# Fitting a nanobody to a mixed surface on a DUF3710 protein

How does a binder cover an oily surface when charges lie all around it? That was the problem posed by this site on a DUF3710 domain-containing protein from Streptomycetaceae. Its helices and strands offered nonpolar side chains, interspersed with glutamates, glutamines and arginines that cost energy to take out of water.

The target sequence, possibly one domain of the protein: MEVRLEVADNQAVAATFVQDGSQIQLQAFASTVANLWDDVRREIKEGLLRWASREAVEEIGSLGPELIVPRAGDGEALSFVGSDGPGWFLRGVFSGLAVTPGPARDKFENVFRSTIVVRGDRVLPERAPLVLRLPLDAQIRRR

The starting nanobody: EVQLVESGGGVVQPGGSLRLSCVASRIKIFLFSNAWYRQTPGNQRDWLATINPFGRSSYADSVKGRFTVSRDNAKNTVYLQMNSLRPEDTALYYCRDGPGRYWGQGTLVTVSS

The two are predicted to dock like this:
């Protein structure tokens, strides 16, 4: 499984894990609320209607509440998951075969579960980006 | 396929300003982070600025206070406002999509007396 890093201020603020044309993108954010995923999920759904004329379906998956965006026109299918932790929120975005249940999805769900959010004790604005700690066996690609 | 088209580059005097645009197709920028990079010949692309899905921005030290990243979700466009330009800002400027799969062709900024 290959990993691509998005670097901001010399720190990895997003990671995309890629295998066989499927991927999950991970990002973490500072949070002062216990249920930021609920708010973010509503905002994504509203934004899809407003700016993309696309509907999304809410379901309960193995990672908790999930927002599924079916393929429409030339817009690819996506799935959004989230996890709230102490002072942080982790978001995952699946694409390709990983959007639906199956072996490809299972591999990327394991990545989501094993990702460590480096929060620290710094005072940060709500939804400020946080650094991710990657699984040790991931190959890193900087471009 | 996702396409990113940068524009707004040109020749400007030191201390001048430019506004770069990046229009995205087939991907909705509000769902992802978007970033600006620049490159000089023979060097790696340098990160400049990122705007996250929630509208929070971050900047490289070399441009902090001079450059501002923003976006217009209705136009599916990311902007880079560049003020107080210096000769060392001369470069080819790129935007990158949130998943990191695609680059634009770049827009050239030349800062010279």

All structures and binding changes here came from computation, not from experiment. Numbering runs sequentially along each chain rather than by an antibody scheme.

At the start, the binder's CDR1 lay against the target's helical Gly47, Leu48 and Trp51, CDR2 sat over Phe29 and Val40, and CDR3 reached Gln25. A script chose the substitutions, and each variant was compared with the parent sequence, meaning the best design up to then.

## Phe54Lys/Tyr59Ser

The way I see it, Phe54Lys/Tyr59Ser was a large predicted loss for binding. The binder's Phe54, in CDR2, had rested on the target's Phe29, Val40 and Arg127, while Tyr59 had no consistent partner. The variant could not be placed reliably on the target. A charge on that largely nonpolar patch is a plausible cause, though the two substitutions were not separated.

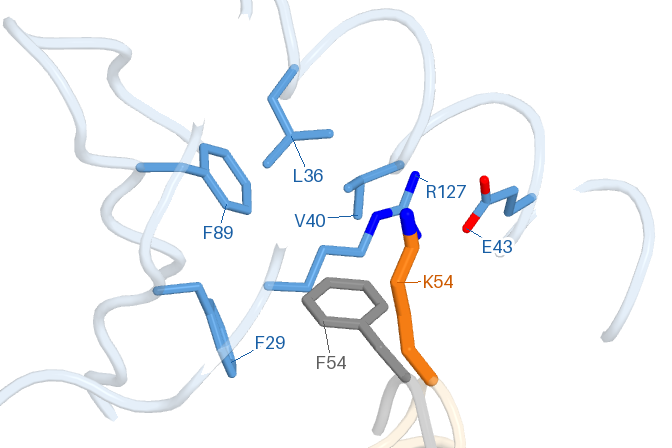
Phe54Lys, overlaid on the parent's pose near the target's Phe29, Val40 and Arg127, with the old side chain gray, the new one orange and target residues blue. Throughout, dashed lines are the polar contacts of just the one model drawn; only those that persist from model to model count as bonds in the text.

## Phe54Ser/Arg56Asn

With Phe54Ser/Arg56Asn, the binder was predicted to bind far less readily. Besides the ring at 54, this removed the CDR2 arginine that hydrogen-bonded to the backbone of the target's Glu126. Again no trustworthy pose emerged. Both replacements were shorter and polar, so the loop may have lost its packing and its hydrogen bond together.

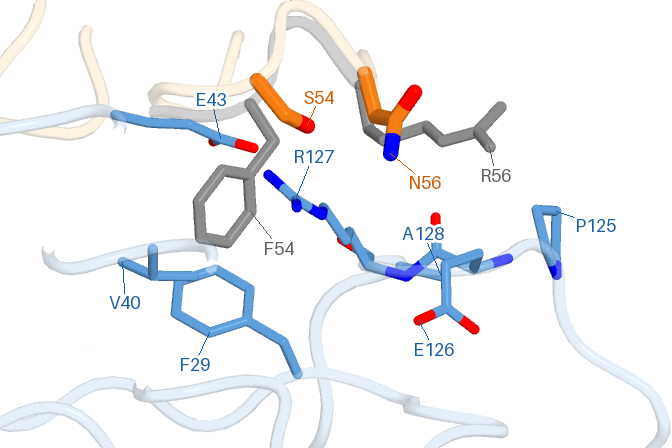
Phe54Ser/Arg56Asn, overlaid on the parent's pose beside the target's Phe29, Val40, Glu126 and Arg127.

## Arg56Tyr/Ser58Asp

Against the parent sequence, the Arg56Tyr/Ser58Asp variant lost on predicted affinity. Tyr56 lay on the target's Pro125, Ala128 and Pro129 but gave up the hydrogen bond to Glu126. Nearby in CDR2, Asp58 only grazed the target's Ala8, as serine had. New contacts elsewhere, including a salt bridge from the binder's Arg101 to Glu76, did not compensate. The lost bond or the added acid could have been responsible.

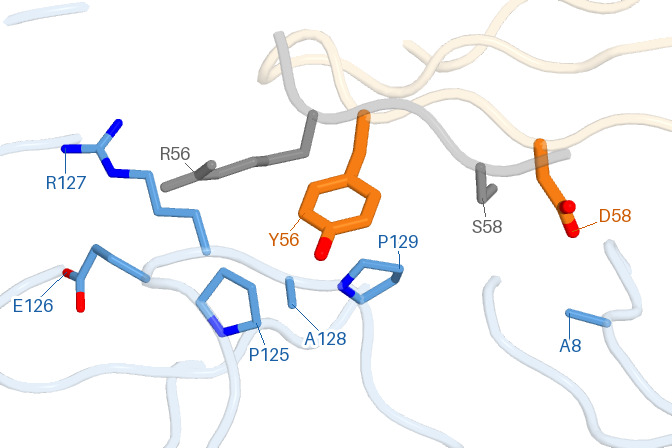
Arg56Tyr/Ser58Asp with the target's Ala8 and the stretch from Pro125 to Pro129.

## Phe54Trp/Arg101Leu

Binding-wise, the Phe54Trp/Arg101Leu variant was impaired in the model. Trp54 kept phenylalanine's partners and added a hydrogen bond to the target's Glu43. In CDR3, Leu101 settled on the target's Arg4, Val18 and Gln23, where arginine had made little contact. However, the binder's Pro53 came off Phe29. The bulkier indole may have displaced its neighbor, but the contacts gave no clear explanation.

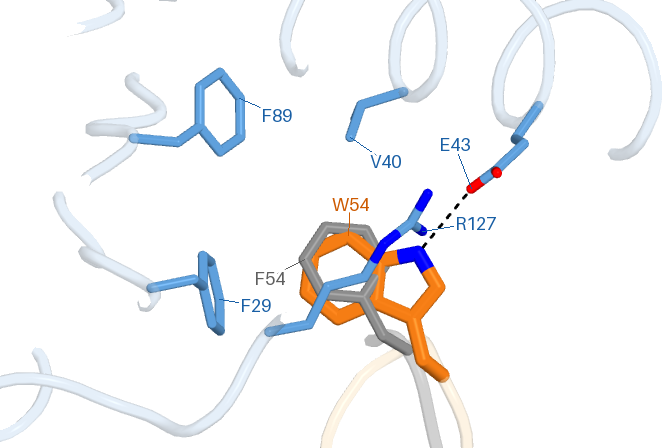
Phe54Trp among the target's Phe29, Val40, Glu43, Phe89 and Arg127.

## Asn52Tyr/Pro53Phe

I read Asn52Tyr/Pro53Phe as a gain for predicted binding. Both CDR2 residues had touched the target's Phe29, and Asn52 had hydrogen-bonded to the backbone of Arg127. Tyr52 traded that bond for packing across Val13, Phe29 and Pro129, while Phe53 extended to Val40 and Arg91. The binder's Phe54 also reached Phe89, and its Thr50 formed a hydrogen bond with Glu6.

The larger rings probably buried more nonpolar surface, although neither could be credited alone. This became the parent sequence.

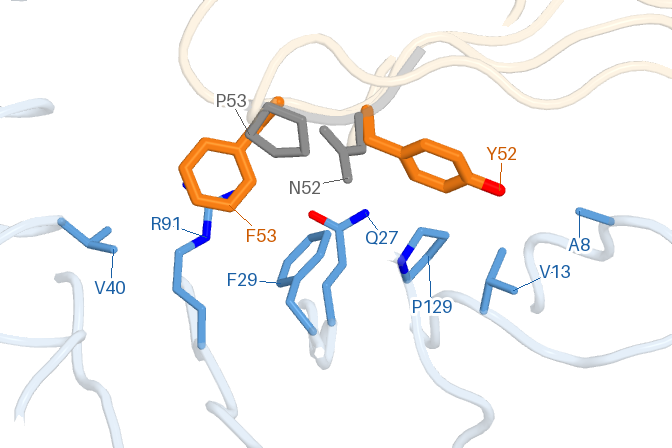
Asn52Tyr/Pro53Phe against the target's Val13, Phe29, Val40, Arg91 and Pro129.

## Ser33Gly

Carrying Ser33Gly, the binder was expected to bind much as before. The CDR1 serine had hydrogen-bonded to the target's Gln27, and glycine made no lasting contact. That bond was apparently worth little, perhaps because water could substitute for it. The parent kept Ser33.

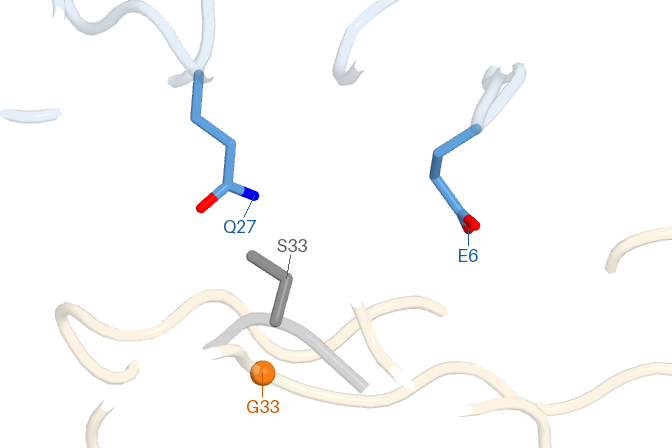
Ser33Gly near the target's Glu6 and Gln27.

## Arg96Val

Compared with the parent sequence, Arg96Val tied on computed affinity. Arg96, in CDR3, had sat close to the like charge of the target's Arg143, whereas valine had no regular partner. Any relief may have been offset, since the binder's Thr50, Gly98 and Pro99 lost hydrogen bonds, even as its Arg26 gained a salt bridge to Asp74. Valine was not adopted.

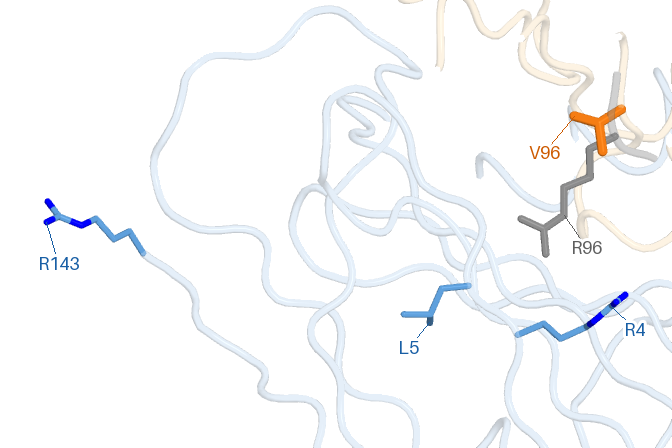
Arg96Val with the target's Arg4, Leu5 and Arg143.

## Phe53Tyr

In binding terms, the Phe53Tyr variant was essentially unchanged in the prediction. Tyrosine covered the same target residues, Phe29, Val40 and Arg91, while the binder's Thr50 lost its bond to Glu6. The ring seemed to do the work, with the hydroxyl tolerated but finding no partner. Phe53 stayed.

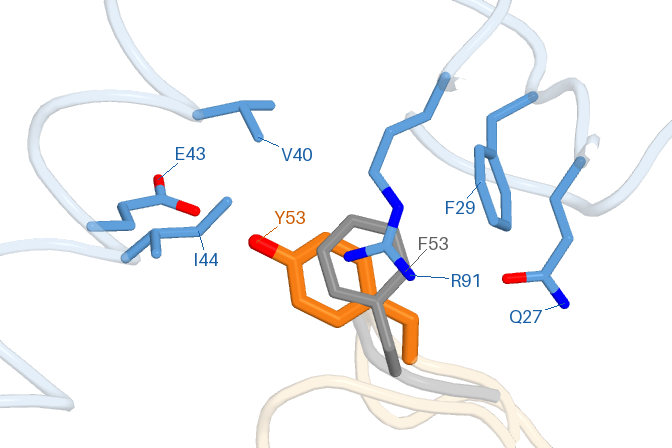
Phe53Tyr beside the target's Phe29, Val40 and Arg91.

## Phe54Glu/Gly100Asp

To my eye, Phe54Glu/Gly100Asp was a heavy loss for modelled binding. Glu54 held on to the target's Arg127 but left Phe29, Val40 and Phe89. Asp100, in CDR3, only brushed Arg4 and Gln23, little more than glycine had managed, and the binder's Thr50 and Gly98 lost hydrogen bonds. With lysine, serine and now glutamate all in poorly faring pairs, the likeliest reading was that position 54 needed nonpolar packing.

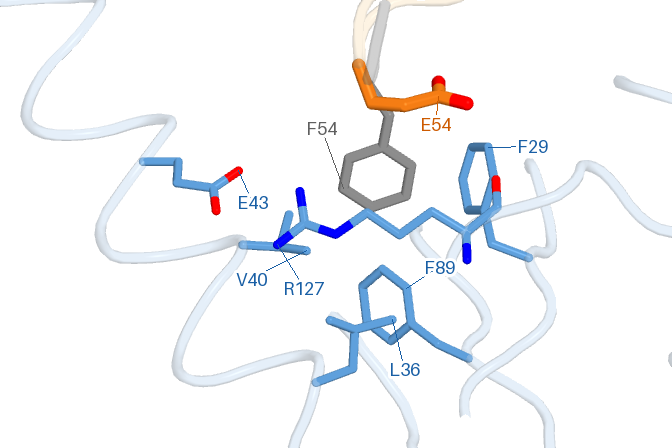
Phe54Glu with the target's Phe29, Val40, Phe89 and Arg127.

## Lys28Glu

Given Lys28Glu, the binder was predicted to bind the target more readily. Lys28, in CDR1, had leaned on the target's Ala52. Glutamate kept that contact, added Leu48 and formed a salt bridge with the target's Arg54. The binder's Leu31 shifted from Leu48 to Ile44, which Phe53 now touched too.

Reversing the charge both removed a cation near an arginine and supplied an anion, and either could have helped. Glu28 joined the parent sequence.

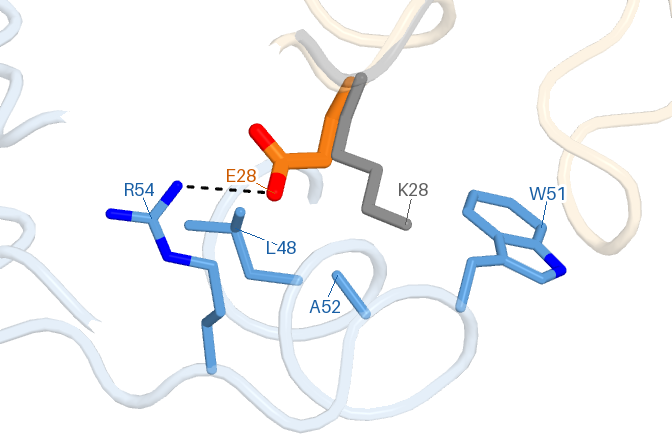
Lys28Glu near the target's Leu48, Trp51, Ala52 and Arg54.

## Phe53Leu/Phe54Gln

Set against the parent sequence, Phe53Leu/Phe54Gln lost badly on predicted affinity. Leu53 retained only the target's Phe29, dropping Val40, Ile44 and Arg91. Gln54 stayed against Arg127 and hydrogen-bonded to its backbone, but abandoned Phe29, Val40 and Phe89. Neither residue now covered Val40, and the new bond was presumably a poor exchange for so much packing.

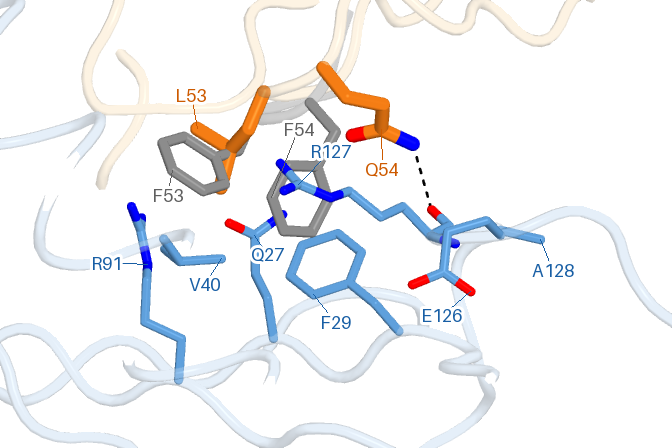
Phe53Leu/Phe54Gln with the target's Phe29, Val40, Arg91 and Arg127.

## Glu28Pro

As for binding, the Glu28Pro variant was computed to be about unchanged. Proline touched only the target's Ala52, giving up Leu48 and the salt bridge to Arg54. This suggested that the earlier gain owed more to removing lysine than to forming an ion pair, though proline might have compensated by stiffening the loop. Glu28 was retained.

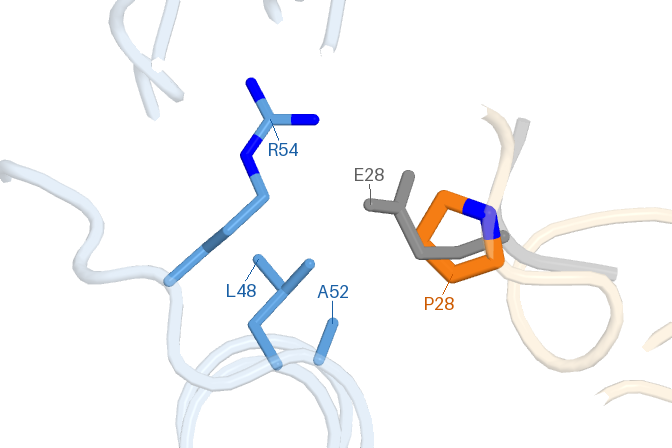
Glu28Pro beside the target's Leu48, Ala52 and Arg54.

## Arg26Lys/Ser33Tyr

As I see it, Arg26Lys/Ser33Tyr was a non-event for predicted binding. In CDR1, Lys26 lay against the target's Asp74 as arginine had. Tyr33 exchanged the Gln27 hydrogen bond for packing on Glu6, Ala14, Gln25 and Gln27, while the binder's Phe54 slipped off Phe89. Covering this mostly polar stretch seemed to earn little, and neither substitution was kept.

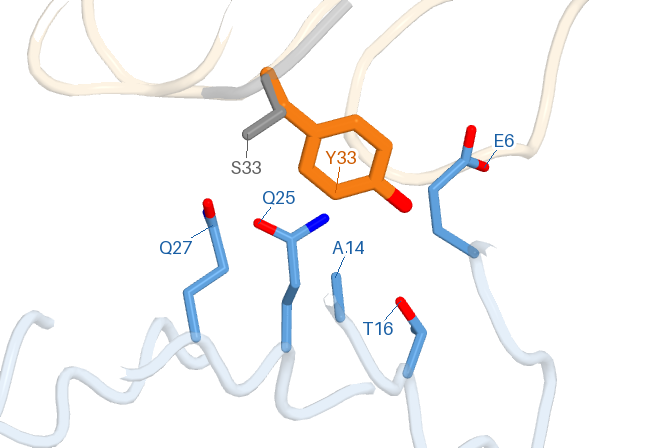
Ser33Tyr over the target's Glu6, Ala14, Gln25 and Gln27.

## Phe54Leu/Arg101Lys

With Phe54Leu/Arg101Lys in place, the binder was expected to engage the target more readily. Leu54 still packed on the target's Phe29, Val40 and Arg127, though not Phe89. Lys101 lost arginine's hydrogen bond to Gln23 and rested on Arg4, still close to its like charge.

The contacts did not explain the gain, and either substitution could have supplied it. Still, position 54 evidently did not require a ring, and a compact hydrophobe may have fitted well beside Phe53. Both substitutions entered the parent sequence.

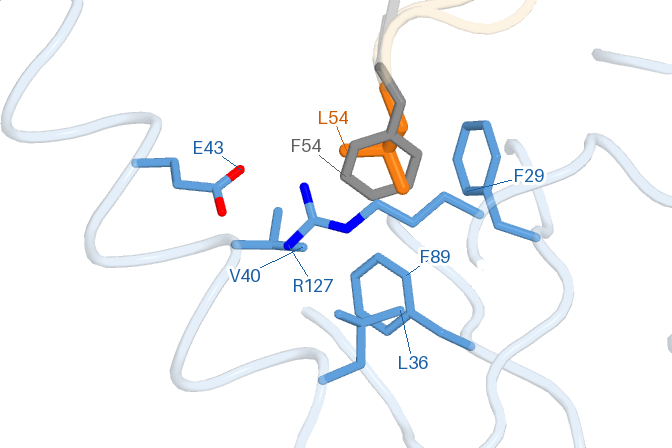
Phe54Leu among the target's Phe29, Val40, Phe89 and Arg127.

## Leu31Ile/Pro99Ile

Next to the parent sequence, Leu31Ile/Pro99Ile lost on modelled affinity. In CDR1, Ile31 preserved leucine's packing on the target's Ile44 and Phe80 and its backbone hydrogen bond to Arg91. In CDR3, Ile99 skimmed Thr16, Gln23 and Gln25, much like proline. The binder's Arg96 even gained a salt bridge to Glu6. The contacts left the decline unexplained, though altered branching at 31 or lost rigidity at 99 might have contributed.

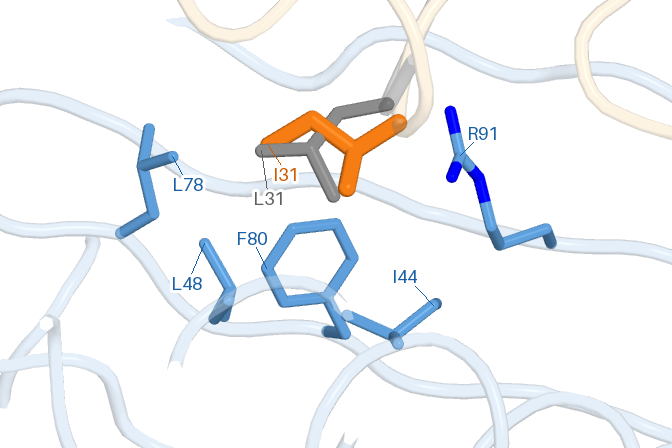
Leu31Ile with the target's Ile44, Leu48, Phe80 and Arg91.

## What this target wants from a binder

The best design carried Lys28Glu/Asn52Tyr/Pro53Phe/Phe54Leu/Arg101Lys. It was predicted to bind far better than the starting nanobody, with a confidently modelled interface.

Its sequence: EVQLVESGGGVVQPGGSLRLSCVASRIEIFLFSNAWYRQTPGNQRDWLATIYFLGRSSYADSVKGRFTVSRDNAKNTVYLQMNSLRPEDTALYYCRDGPGKYWGQGTLVTVSS

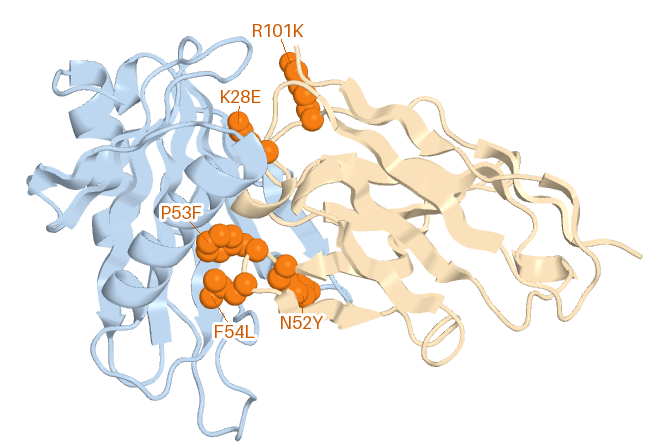
The final complex, with the target pale blue, the binder pale orange and side chains that differ from the start shown as orange spheres.

The predictions favored a hydrophobic CDR2 over the patch around the target's Phe29 and Val40. That meant tyrosine at binder position 52, phenylalanine or tyrosine at 53, and leucine or phenylalanine at 54. Every variant with a polar or charged residue at 54 fared far worse, and the tryptophan variant also declined, though each carried a second substitution. Arg56, with its hydrogen bond to the backbone of Glu126, looked worth keeping on similarly paired evidence.

In CDR1, the predictions favored glutamate or proline over lysine at 28, near the target's Arg54. Phe30 lay against the helix at Gly47, Leu48 and Trp51 but was never varied, while Leu31 covered Ile44 and Phe80. Position 33 was permissive, as was 96 in CDR3. Swapping Leu31 and Pro99 together for isoleucine was unfavorable.

Overall, the models favored well-fitted nonpolar packing, and argued against trading it for a hydrogen bond or placing a cation beside the target's Arg54.